# Designing a minibinder against a plant short-chain dehydrogenase reductase

The target is short-chain dehydrogenase reductase 2a-like, from Spermatophyta.

Target sequence, possibly a single domain: MHKHGKLDIMFNNAGVVGTQKGSVAEIDIQDFEQVMNVNVKGVINGIKHAARVMIPNRKGSIISTASIAGIAGGFTPYAYTASKHAVIGLTKNGAAELGKCGIRVNCISPAAIPTDLVLNYVGVNPSPEAKTKLETAIEVVAPLREANLRPEDIAEAALYLASEDSKYVSGHNMVLDGGRSVVLEETAVFGKY

Starting binder sequence: SGKARKRVLLNLIGDFVIADVVRDGNNLVVEFFDSNGKLLYRIVVNIETGEVEEKEISELDSDDEEVHLSYAETKEFVRLFVEPLAKKLR

Here is the predicted structure of the unmutated complex.
């Protein structure tokens, strides 16, 4: 048991993108292993620890940060894509097992946010100007326009999943991407706006 | 009103941090503990004004890089989760 009693909420929010660029033929296996170790092993260790504390209490909410790279591919390095698919899979097993003890297990799959992590991956020094430029580039790839995903949006989703407001939500992958992963490119079927 | 308590475990790379969030009157008191139960930070957020006050920082071991990472993550947690929670409680 933890020194401070009951654990109500576990939030698994760590992740790295890795450094792979170029062809899979040139992939650095050490980089791949590091990404899997942080993004997947880190999450299952968090679920393991949370389960040990939450099972005796027969309540809790476990939330992990996945990505739209966990449901689609072609826009992130191999290790990152694989790792985020794995997080969604771990969420399903957690929901199935820990639900027997009244514990909910969910994940959040955001699209890209212009954070230091993303800016560093693309080789741009973080600055307000660089973030604005990245925001503009991200905006044009989502069906939802006039908005950009912000860290506060992720936090609000996590607060919902942590609270009693979501008491029957478990095993869920809450996707925050403005429709990007589920809407094909429009072919002029609809009117102009 | 009263003291409502939620315990949050933050899975940070290389260490776990426990966050106790307690409503104490018009304040949310957030205390962060390491895995051994040592108090790392204590932050108070005024529910009506949103004002954030850091009351206490404990010295960790001699690894300054580790301390700075934990501190940055606790401040981000407060900004993203605790401050919005305080706003909703108004």
């Amino acid at each position: 048991m933890h020194k401070h009693g009951k654990l109500d909420i576990m939030f698994n929010n760590a992740g790295v993108v890795g450094t792979q660029k170029g062809s899979v033929a040139e992939i650095d296996i050490q980089d791949f292993e590091q990404v899997m170790n942080v993004n997947v092993k880190g999450v299952i260790n968090g679920i393991k620890h949370a389960a040990r504390v939450m099972i005796p209490n027969r309540k809790g909410s476990i939330i992990s940060t996945a990505s739209i790279a966990g449901i689609a591919g072609g826009f992130t390095p191999y290790a990152y894509t694989a790792s985020k698919h794995a997080v969604i899979g771990l969420t399903k097993n957690g929901a199935a097992e820990l639900g027997k003890c009244g514990i909910r297990v969910n994940c959040i799959s955001p699209a890209a946010i212009p954070t230091d992590l993303v800016l560093n991956y693309v080789g741009v020094n973080p600055s307000p100007e660089a973030k604005t430029k990245l925001e503009t580039a991200i905006e044009v790839v989502a069906p939802l326009r006039e908005a950009n995903l912000r860290p506060e949006d992720i936090a609000e989703a996590a607060l919902y999943l942590a609270s009693e407001d979501s008491k029957y939500v478990s095993g869920h992958n809450m996707v925050l991407d403005g429709g990007r992963s589920v809407v094909l490119e429009e072919t002029a079927v609809f009117g102009k706006y | 009103s009263g003291k409502a308590r939620k315990r949050v475990l933050l899975n940070l790379i290389g260490d776990f941090v426990i966050a106790d969030v307690v409503r104490d009157g018009n304040n949310l008191v957030v205390e962060f503990f390491d895995s051994n139960g040592k108090l790392l930070y204590r932050i108070v957020v005024n529910i009506e004004t949103g004002e954030v006050e850091e009351k206490e920082i404990s010295e960790l071991d001699s690894d300054d890089e580790e301390v700075h990472l934990s501190y940055a993550e606790t401040k981000e947690f407060v900004r993203l989760f605790v401050e919005p929670l305080a706003k909703k409680l108004r």

Every structure and binding outcome here comes from computation, with no experimental measurement behind it.

## The binder's second strand and helix

What happens when the binder takes Ile18→Val and Lys88→Asn together? Predicted affinity is lower, so the starting sequence remains the working design. Ile18, on the second strand, has no consistent contact with the target, while Lys88, on the helix, forms a salt bridge with target Glu156. A neutral asparagine cannot make that bridge, but the variant cannot be placed reliably on the target, so its contacts are unknown and neither substitution can be singled out.

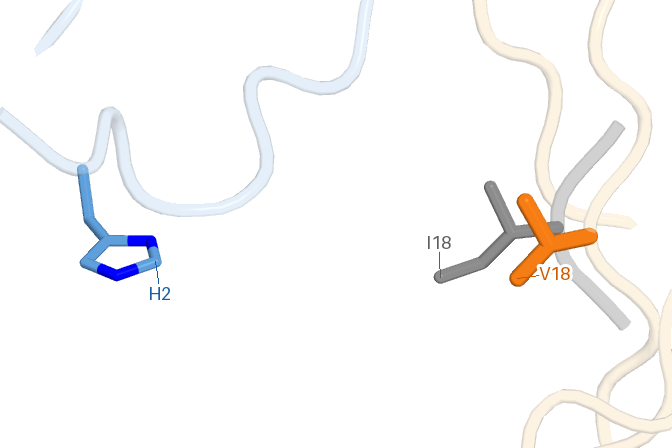
Ile18→Val is shown with target His2, with the old side chain in gray, the new one in orange and the target in blue. Only one of the repeated predictions is pictured each time, with dashes for its possible hydrogen bonds; the description keeps to bonds found in a majority of the models.

How does Pro84→Ala, in the binder's helix, fare? Predicted affinity is far higher, and this variant becomes the working design. Proline only grazes target Glu156, whereas alanine rests against it. The binder also shifts, bringing its Phe77 onto target Phe11, Ile154 and Ala155. In exchange, binder Arg79 loses its salt bridge to target Glu152, and binder Phe81 leaves target Ala155. Proline lacks the amide hydrogen that a helix uses for backbone hydrogen bonding, so replacing it plausibly lets the helix settle more closely on the target.

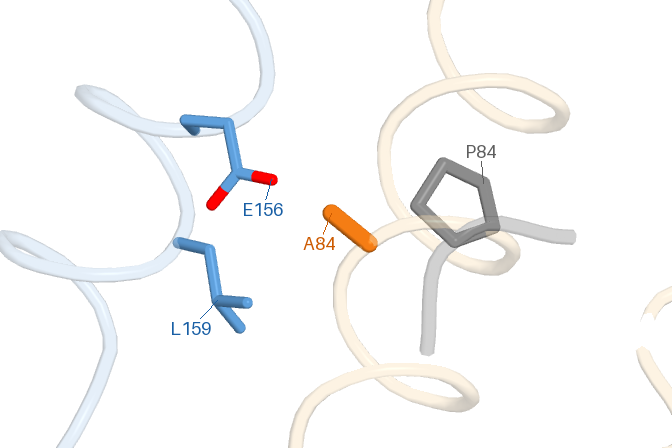
Pro84→Ala is shown with target Glu156 and Leu159.

## The binder's first strand

What do Val8→Thr and Leu9→Ser do in the binder's first strand? Together they lower predicted affinity, and both are dropped. In the working design, Leu9 lies against target Leu7 and Met10, and its backbone hydrogen-bonds to those of target Ile9 and Phe11, as in a shared β-sheet. Serine keeps only the Met10 contact and the Phe11 bond, while binder position 8 trades target Ile9 for Phe11. Losing hydrophobic surface may loosen the strand pairing, though this trial cannot divide the effect between the substitutions.

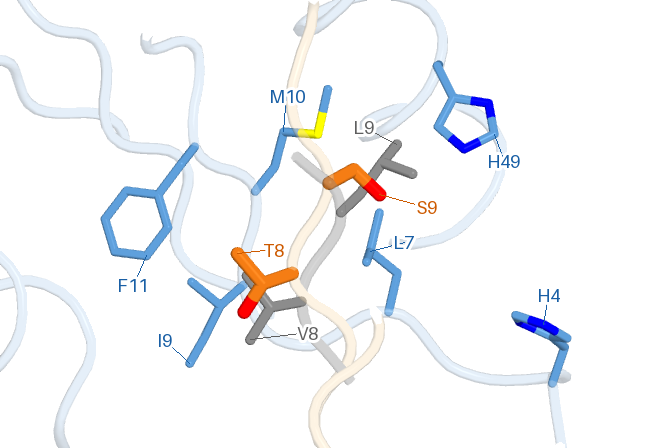
Val8→Thr and Leu9→Ser are shown with target Leu7, Ile9, Met10 and Phe11.

And Leu9→Thr by itself? Predicted affinity is far lower, so leucine stays. Threonine preserves the backbone bonds to target Ile9 and Phe11 and still meets Met10, but it no longer reaches target Leu7. Nearby, binder Lys6 loses its contact with target Asp8, and binder Arg7 loses its backbone pairing with that residue. New contacts elsewhere, including binder Glu66 against target Val16 and Leu117, do not compensate. A longer, nonpolar side chain probably helps hold down this end of the strand.

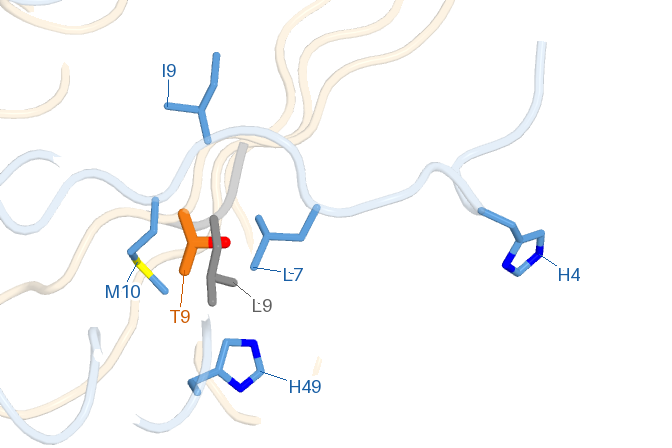
Leu9→Thr is shown with target Leu7, Ile9, Met10 and His49.

## Along the binder's helix

What is the effect of Phe77→Val? The substitution leaves predicted affinity much lower and is not kept. The phenylalanine ring spans a hydrophobic patch made of target Phe11, Ile154, Ala155 and Ala158, of which valine reaches only Phe11. Binder Ala84 also loses target Glu156, although binder Thr74 gains a hydrogen bond to target Asn13. Valine is nonpolar too, so the likely problem is its smaller size, perhaps along with its poorer fit to a helical backbone.

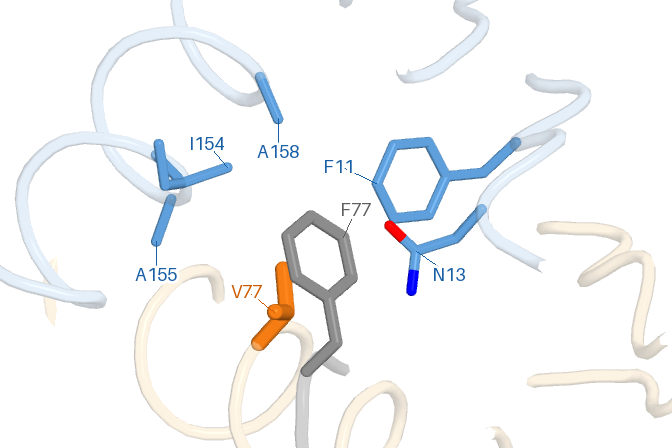
Phe77→Val is shown with target Phe11, Ile154, Ala155 and Ala158.

One helical turn along, how does Phe81→Val compare with the working design? Predicted affinity is about the same, and Phe81 is retained. The ring touches target Ala158, Leu159 and Ala162, while valine touches Ala155 and Leu159. A smaller hydrophobic group appears sufficient here. The same chemical change can therefore cost very different amounts at neighboring positions on one helix face.

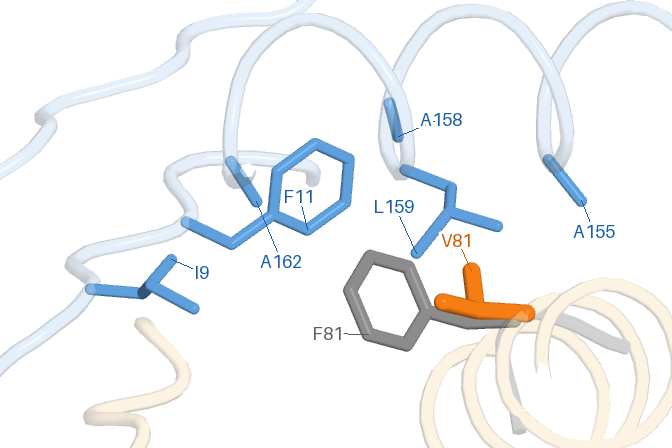
Phe81→Val is shown with target Ala155, Ala158, Leu159 and Ala162.

What comes of Ser70→Trp, earlier in the helix? There is no appreciable change in predicted affinity, and serine stays. Where serine just brushes target Ala14, tryptophan lies across target Asn13, Ala14, Gly15 and Leu117 and hydrogen-bonds to the Gly15 backbone. The contacts do not explain why this broader footprint brings no benefit.

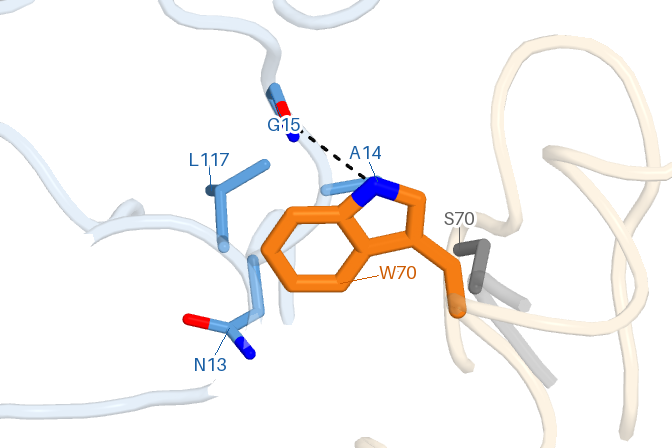
Ser70→Trp is shown with target Asn13, Ala14, Gly15 and Leu117.

## Around the start of the first strand

How does the binder respond to Arg7→Tyr with Val8→Lys? Its predicted affinity is far lower, and the pair is discarded. Arg7 pairs its backbone with target Asp8 and Ile9, leans on target Leu7 and hydrogen-bonds to the backbone of target His4. Tyrosine merely rests on target Ile9, and Lys8 meets target His4 and Leu7 in place of Ile9. The binder shifts, and its Leu9 comes away from target Leu7 and Met10. Disrupted strand pairing is a likely cause, but either substitution could be responsible.

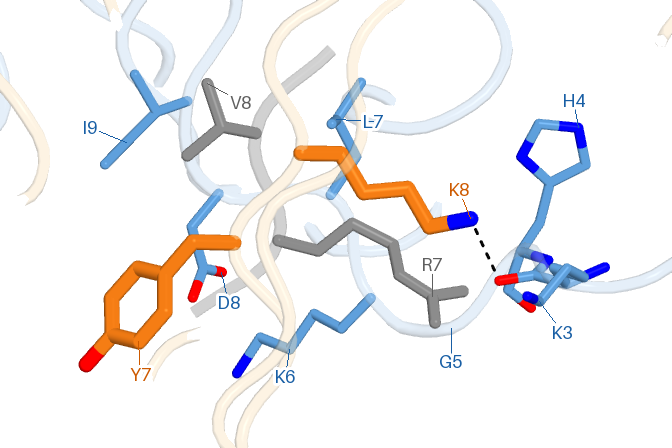
Arg7→Tyr and Val8→Lys are shown with target His4, Leu7, Asp8 and Ile9.

What about Arg7→Lys, combined with Asn36→Asp in a binder loop? Predicted affinity holds roughly level, and the working design is unchanged. Lysine keeps the backbone bonds to target Asp8 and Ile9 and the contact with Leu7, giving up the bond to target His4 while touching target Lys6. Neither residue at binder position 36 has a lasting contact with the target. This suggests that the backbone matters more at position 7 than arginine's particular side chain.

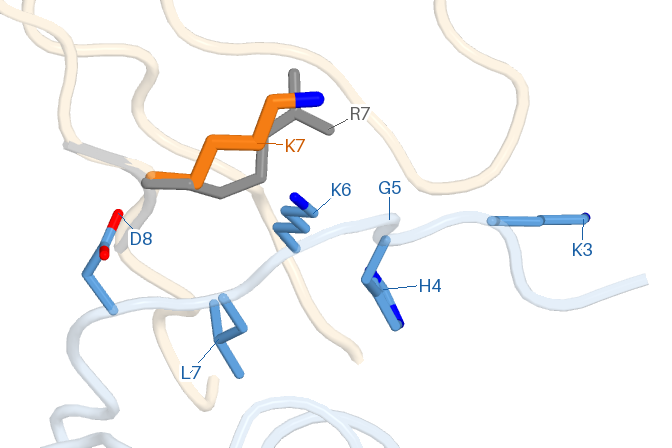
Arg7→Lys is shown with target His4, Lys6, Leu7 and Asp8.

Where do Val8→Ile in the strand and Val78→Leu in the helix take the design? Predicted affinity is higher, and both substitutions enter the working design. Isoleucine keeps valine's contact with target Ile9 and extends to Phe11. Binder Asn11 now hydrogen-bonds to the backbone of target Asn13 and Ala14 instead of to Asn12 and Gly42, and binder Arg7 loses its bond to target His4. Position 78 has no persistent target contact before or after. Isoleucine may cover more hydrophobic surface, and leucine may suit the helix better, but their contributions cannot be separated.

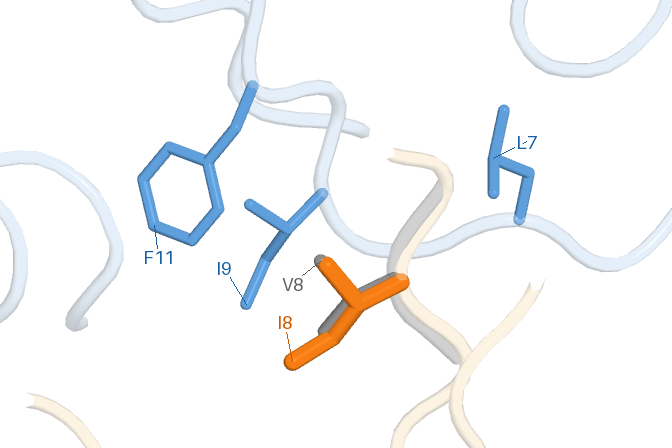
Val8→Ile is shown with target Leu7, Ile9 and Phe11.

On this new working design, what does Arg7→Ile do? It leaves predicted affinity essentially unchanged and is not adopted. Isoleucine maintains the backbone bonds to target Asp8 and Ile9 and the contact with Leu7, and it also touches target His4. A positive charge seems dispensable at this position as long as the strands stay paired.

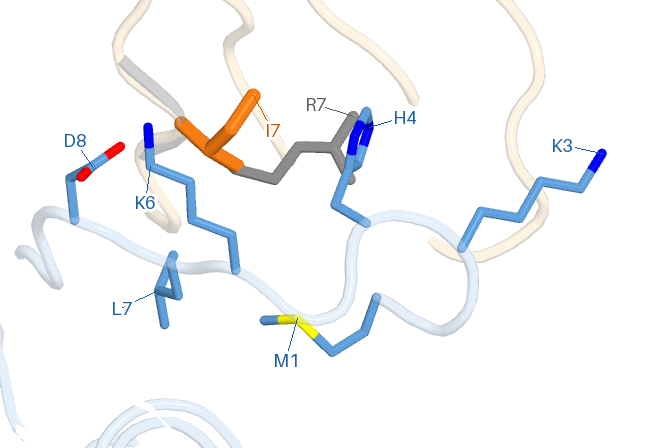
Arg7→Ile is shown with target His4, Leu7 and Asp8.

Next door, how does Ile8→Thr turn out? Predicted affinity is lower, so isoleucine remains. Threonine gives up the packing against target Ile9 and Phe11 and only skims target Lys6, Leu7 and Asp8. Binder Lys6 also loses its contact with Asp8, and binder Arg7 loses a hydrogen bond to it. Both threonine and isoleucine are β-branched and suit strands, which points to lost hydrophobic bulk as the probable cause.

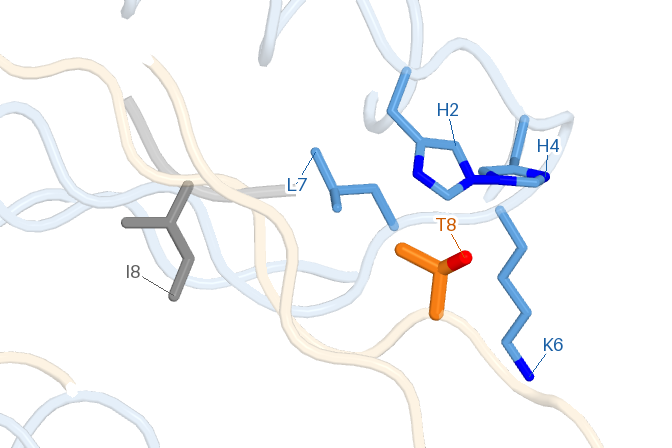
Ile8→Thr is shown with target His2, His4, Lys6 and Leu7, with the old binder laid onto the new pose.

What follows from pairing Ile8→Lys with Leu9→Trp? The result is a far lower predicted affinity, and neither is carried forward. Lysine makes only glancing contact with the target from Lys6 to Ile9. Tryptophan still meets target Met10 and His49, as leucine does in the working design, but loses target Leu7 and the backbone bonds to Ile9 and Phe11. The binder shifts, and its Arg7 unpairs from target Asp8. A charge beside a hydrophobic patch, an oversized ring, or both could be prying the strands apart.

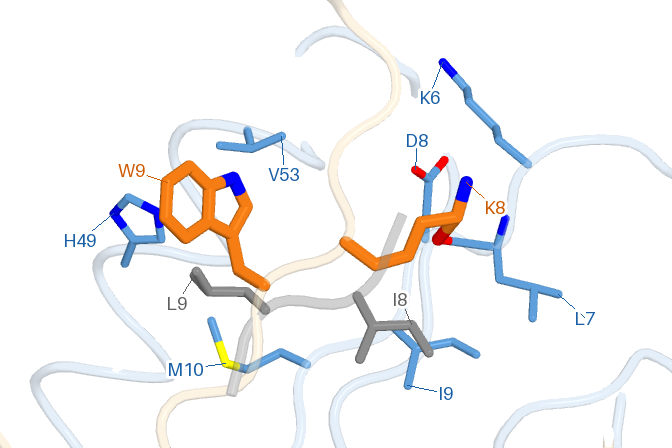
Ile8→Lys and Leu9→Trp are shown with target Leu7, Ile9, Met10 and His49.

What if the only substitution is Ile8→Asn? Predicted affinity comes out lower, and the working design keeps Ile8. Asparagine leaves target Ile9 and Phe11 and has just a faint contact with Leu7 and Asp8. As the binder moves, its Arg7 loses the backbone bonds to target Asp8, while its Glu66 and Leu69 reach target Leu117. As with threonine, a polar side chain seems a poor match for the nonpolar surface beside position 8.

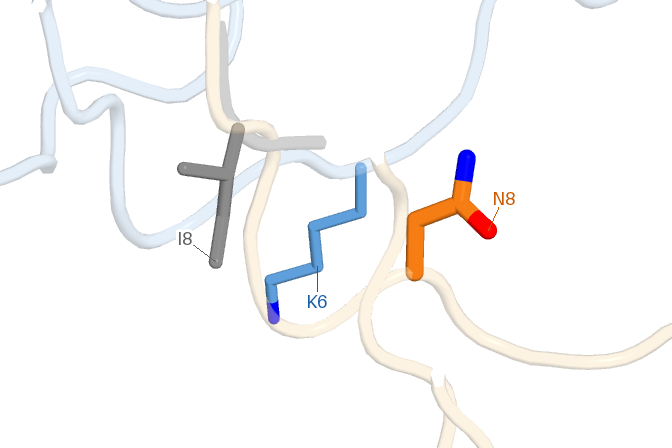
Ile8→Asn is shown with target Lys6, with the old binder laid onto the new pose.

## The helix's C-terminal end and the paired strand

What does Lys88→Thr do near the end of the binder's helix? Predicted affinity hardly moves, and lysine stays. In the working design, Lys88 now forms its salt bridge with target Asp165. Threonine removes that bridge and only lightly touches target Leu159, and binder Ala84 loses its contact with target Glu156. The bridge appears to contribute little, as is common for charge pairs exposed to water.

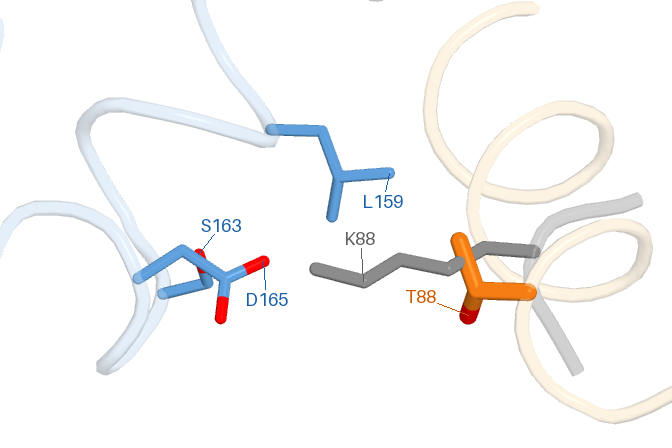
Lys88→Thr is shown with target Leu159, Ser163 and Asp165.

Back on the strand, how do Arg7→Ile and Leu9→Met fare together? Predicted affinity is comparable to that of the working design, which stays as it is. Both positions keep their backbone pairing with the target, and methionine reaches target Leu7, Met10 and His49 just as leucine does. Being nonpolar, flexible and close to leucine in size, it can apparently fill the same space.

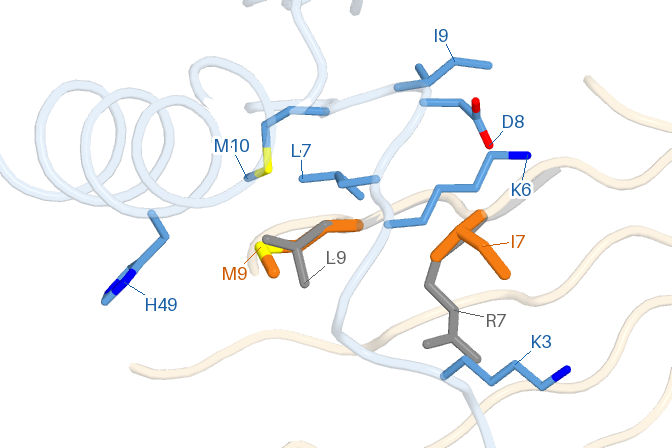
Arg7→Ile and Leu9→Met are shown with target Leu7, Asp8, Ile9, Met10 and His49.

What happens with Leu10→Tyr, one residue further along? The variant has lower predicted affinity and is set aside. Tyrosine keeps leucine's contact with target Phe11 and adds both packing and a hydrogen bond with target Asn13. However, binder Asn11 loses its bonds to the backbone of target Asn13 and Ala14 and returns to target Gly42. The larger ring may gain its own contacts at the expense of its neighbor's.

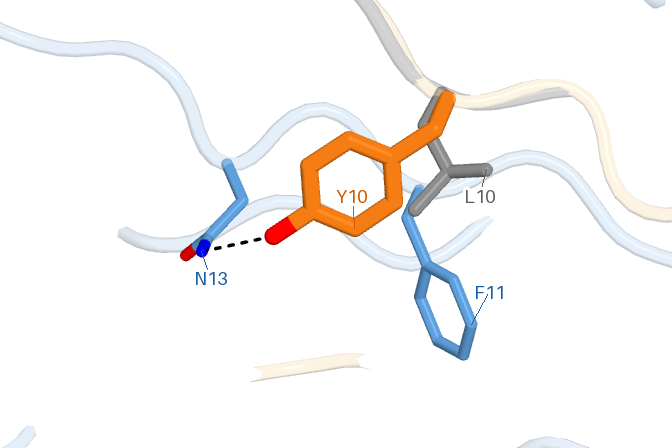
Leu10→Tyr is shown with target Phe11 and Asn13.

How does the helix take Ala84→Tyr? Predicted affinity is lower, so alanine is retained. Tyrosine still lies against target Glu156 and also reaches Leu159, while binder Phe77 gains target Ala155. These added contacts do not account for the decline, though a bulky ring may be awkward to fit between the binder and target helices.

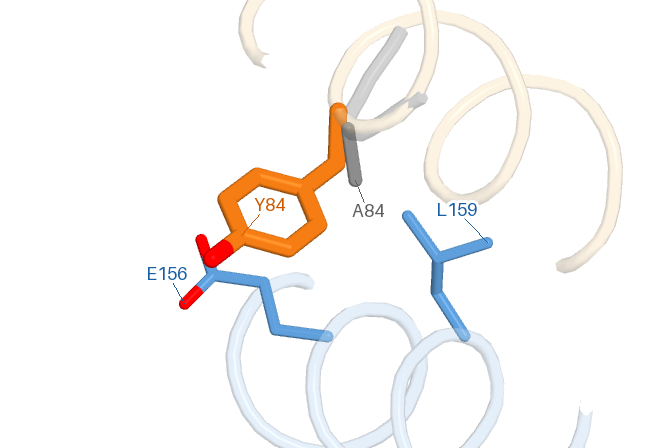
Ala84→Tyr is shown with target Glu156 and Leu159.

## The whole interface

The best design overall carries Val8→Ile, Val78→Leu and Pro84→Ala. Its predicted affinity is far higher than that of the starting design, and its interface is modelled with confidence.

Final binder sequence: SGKARKRILLNLIGDFVIADVVRDGNNLVVEFFDSNGKLLYRIVVNIETGEVEEKEISELDSDDEEVHLSYAETKEFLRLFVEALAKKLR

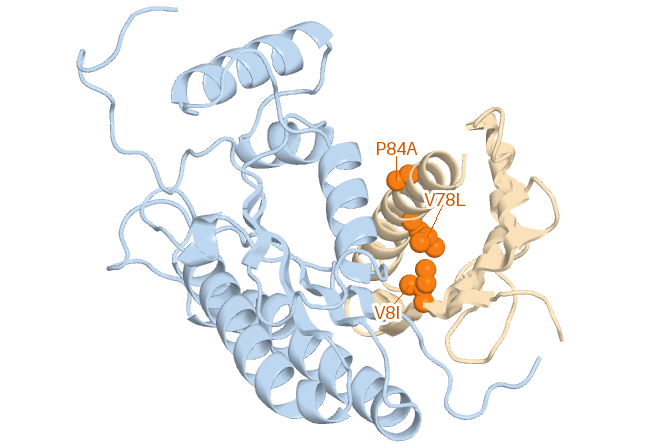
The final complex is shown with the target in pale blue, the binder in pale orange, and the side chains from Val8→Ile, Val78→Leu and Pro84→Ala as orange spheres.

The predictions favor a binder whose first strand pairs, through the backbone at positions 7, 9 and 11, with target Asp8, Ile9 and Phe11. Position 8 does best with a hydrophobic side chain such as isoleucine against target Ile9 and Phe11. Position 9 suits leucine or methionine, which reach target Leu7, Met10 and His49. Leucine is preferred to tyrosine at position 10, while position 7 accepts arginine, lysine or isoleucine, all of which preserve the pairing.

On the binder's helix, the predictions favor a large hydrophobic side chain, phenylalanine, at position 77 against target Phe11 and Ala158, and a small helix-forming alanine at position 84 beside target Glu156. Position 81 tolerates valine as well as phenylalanine, and neither the salt bridge at 88 nor extra bulk at 70 makes much difference. They disfavor short polar residues at 8 or 9, valine at 77, proline or tyrosine at 84, and combinations that unpair the strand, such as lysine at 8 with a large aromatic neighbor.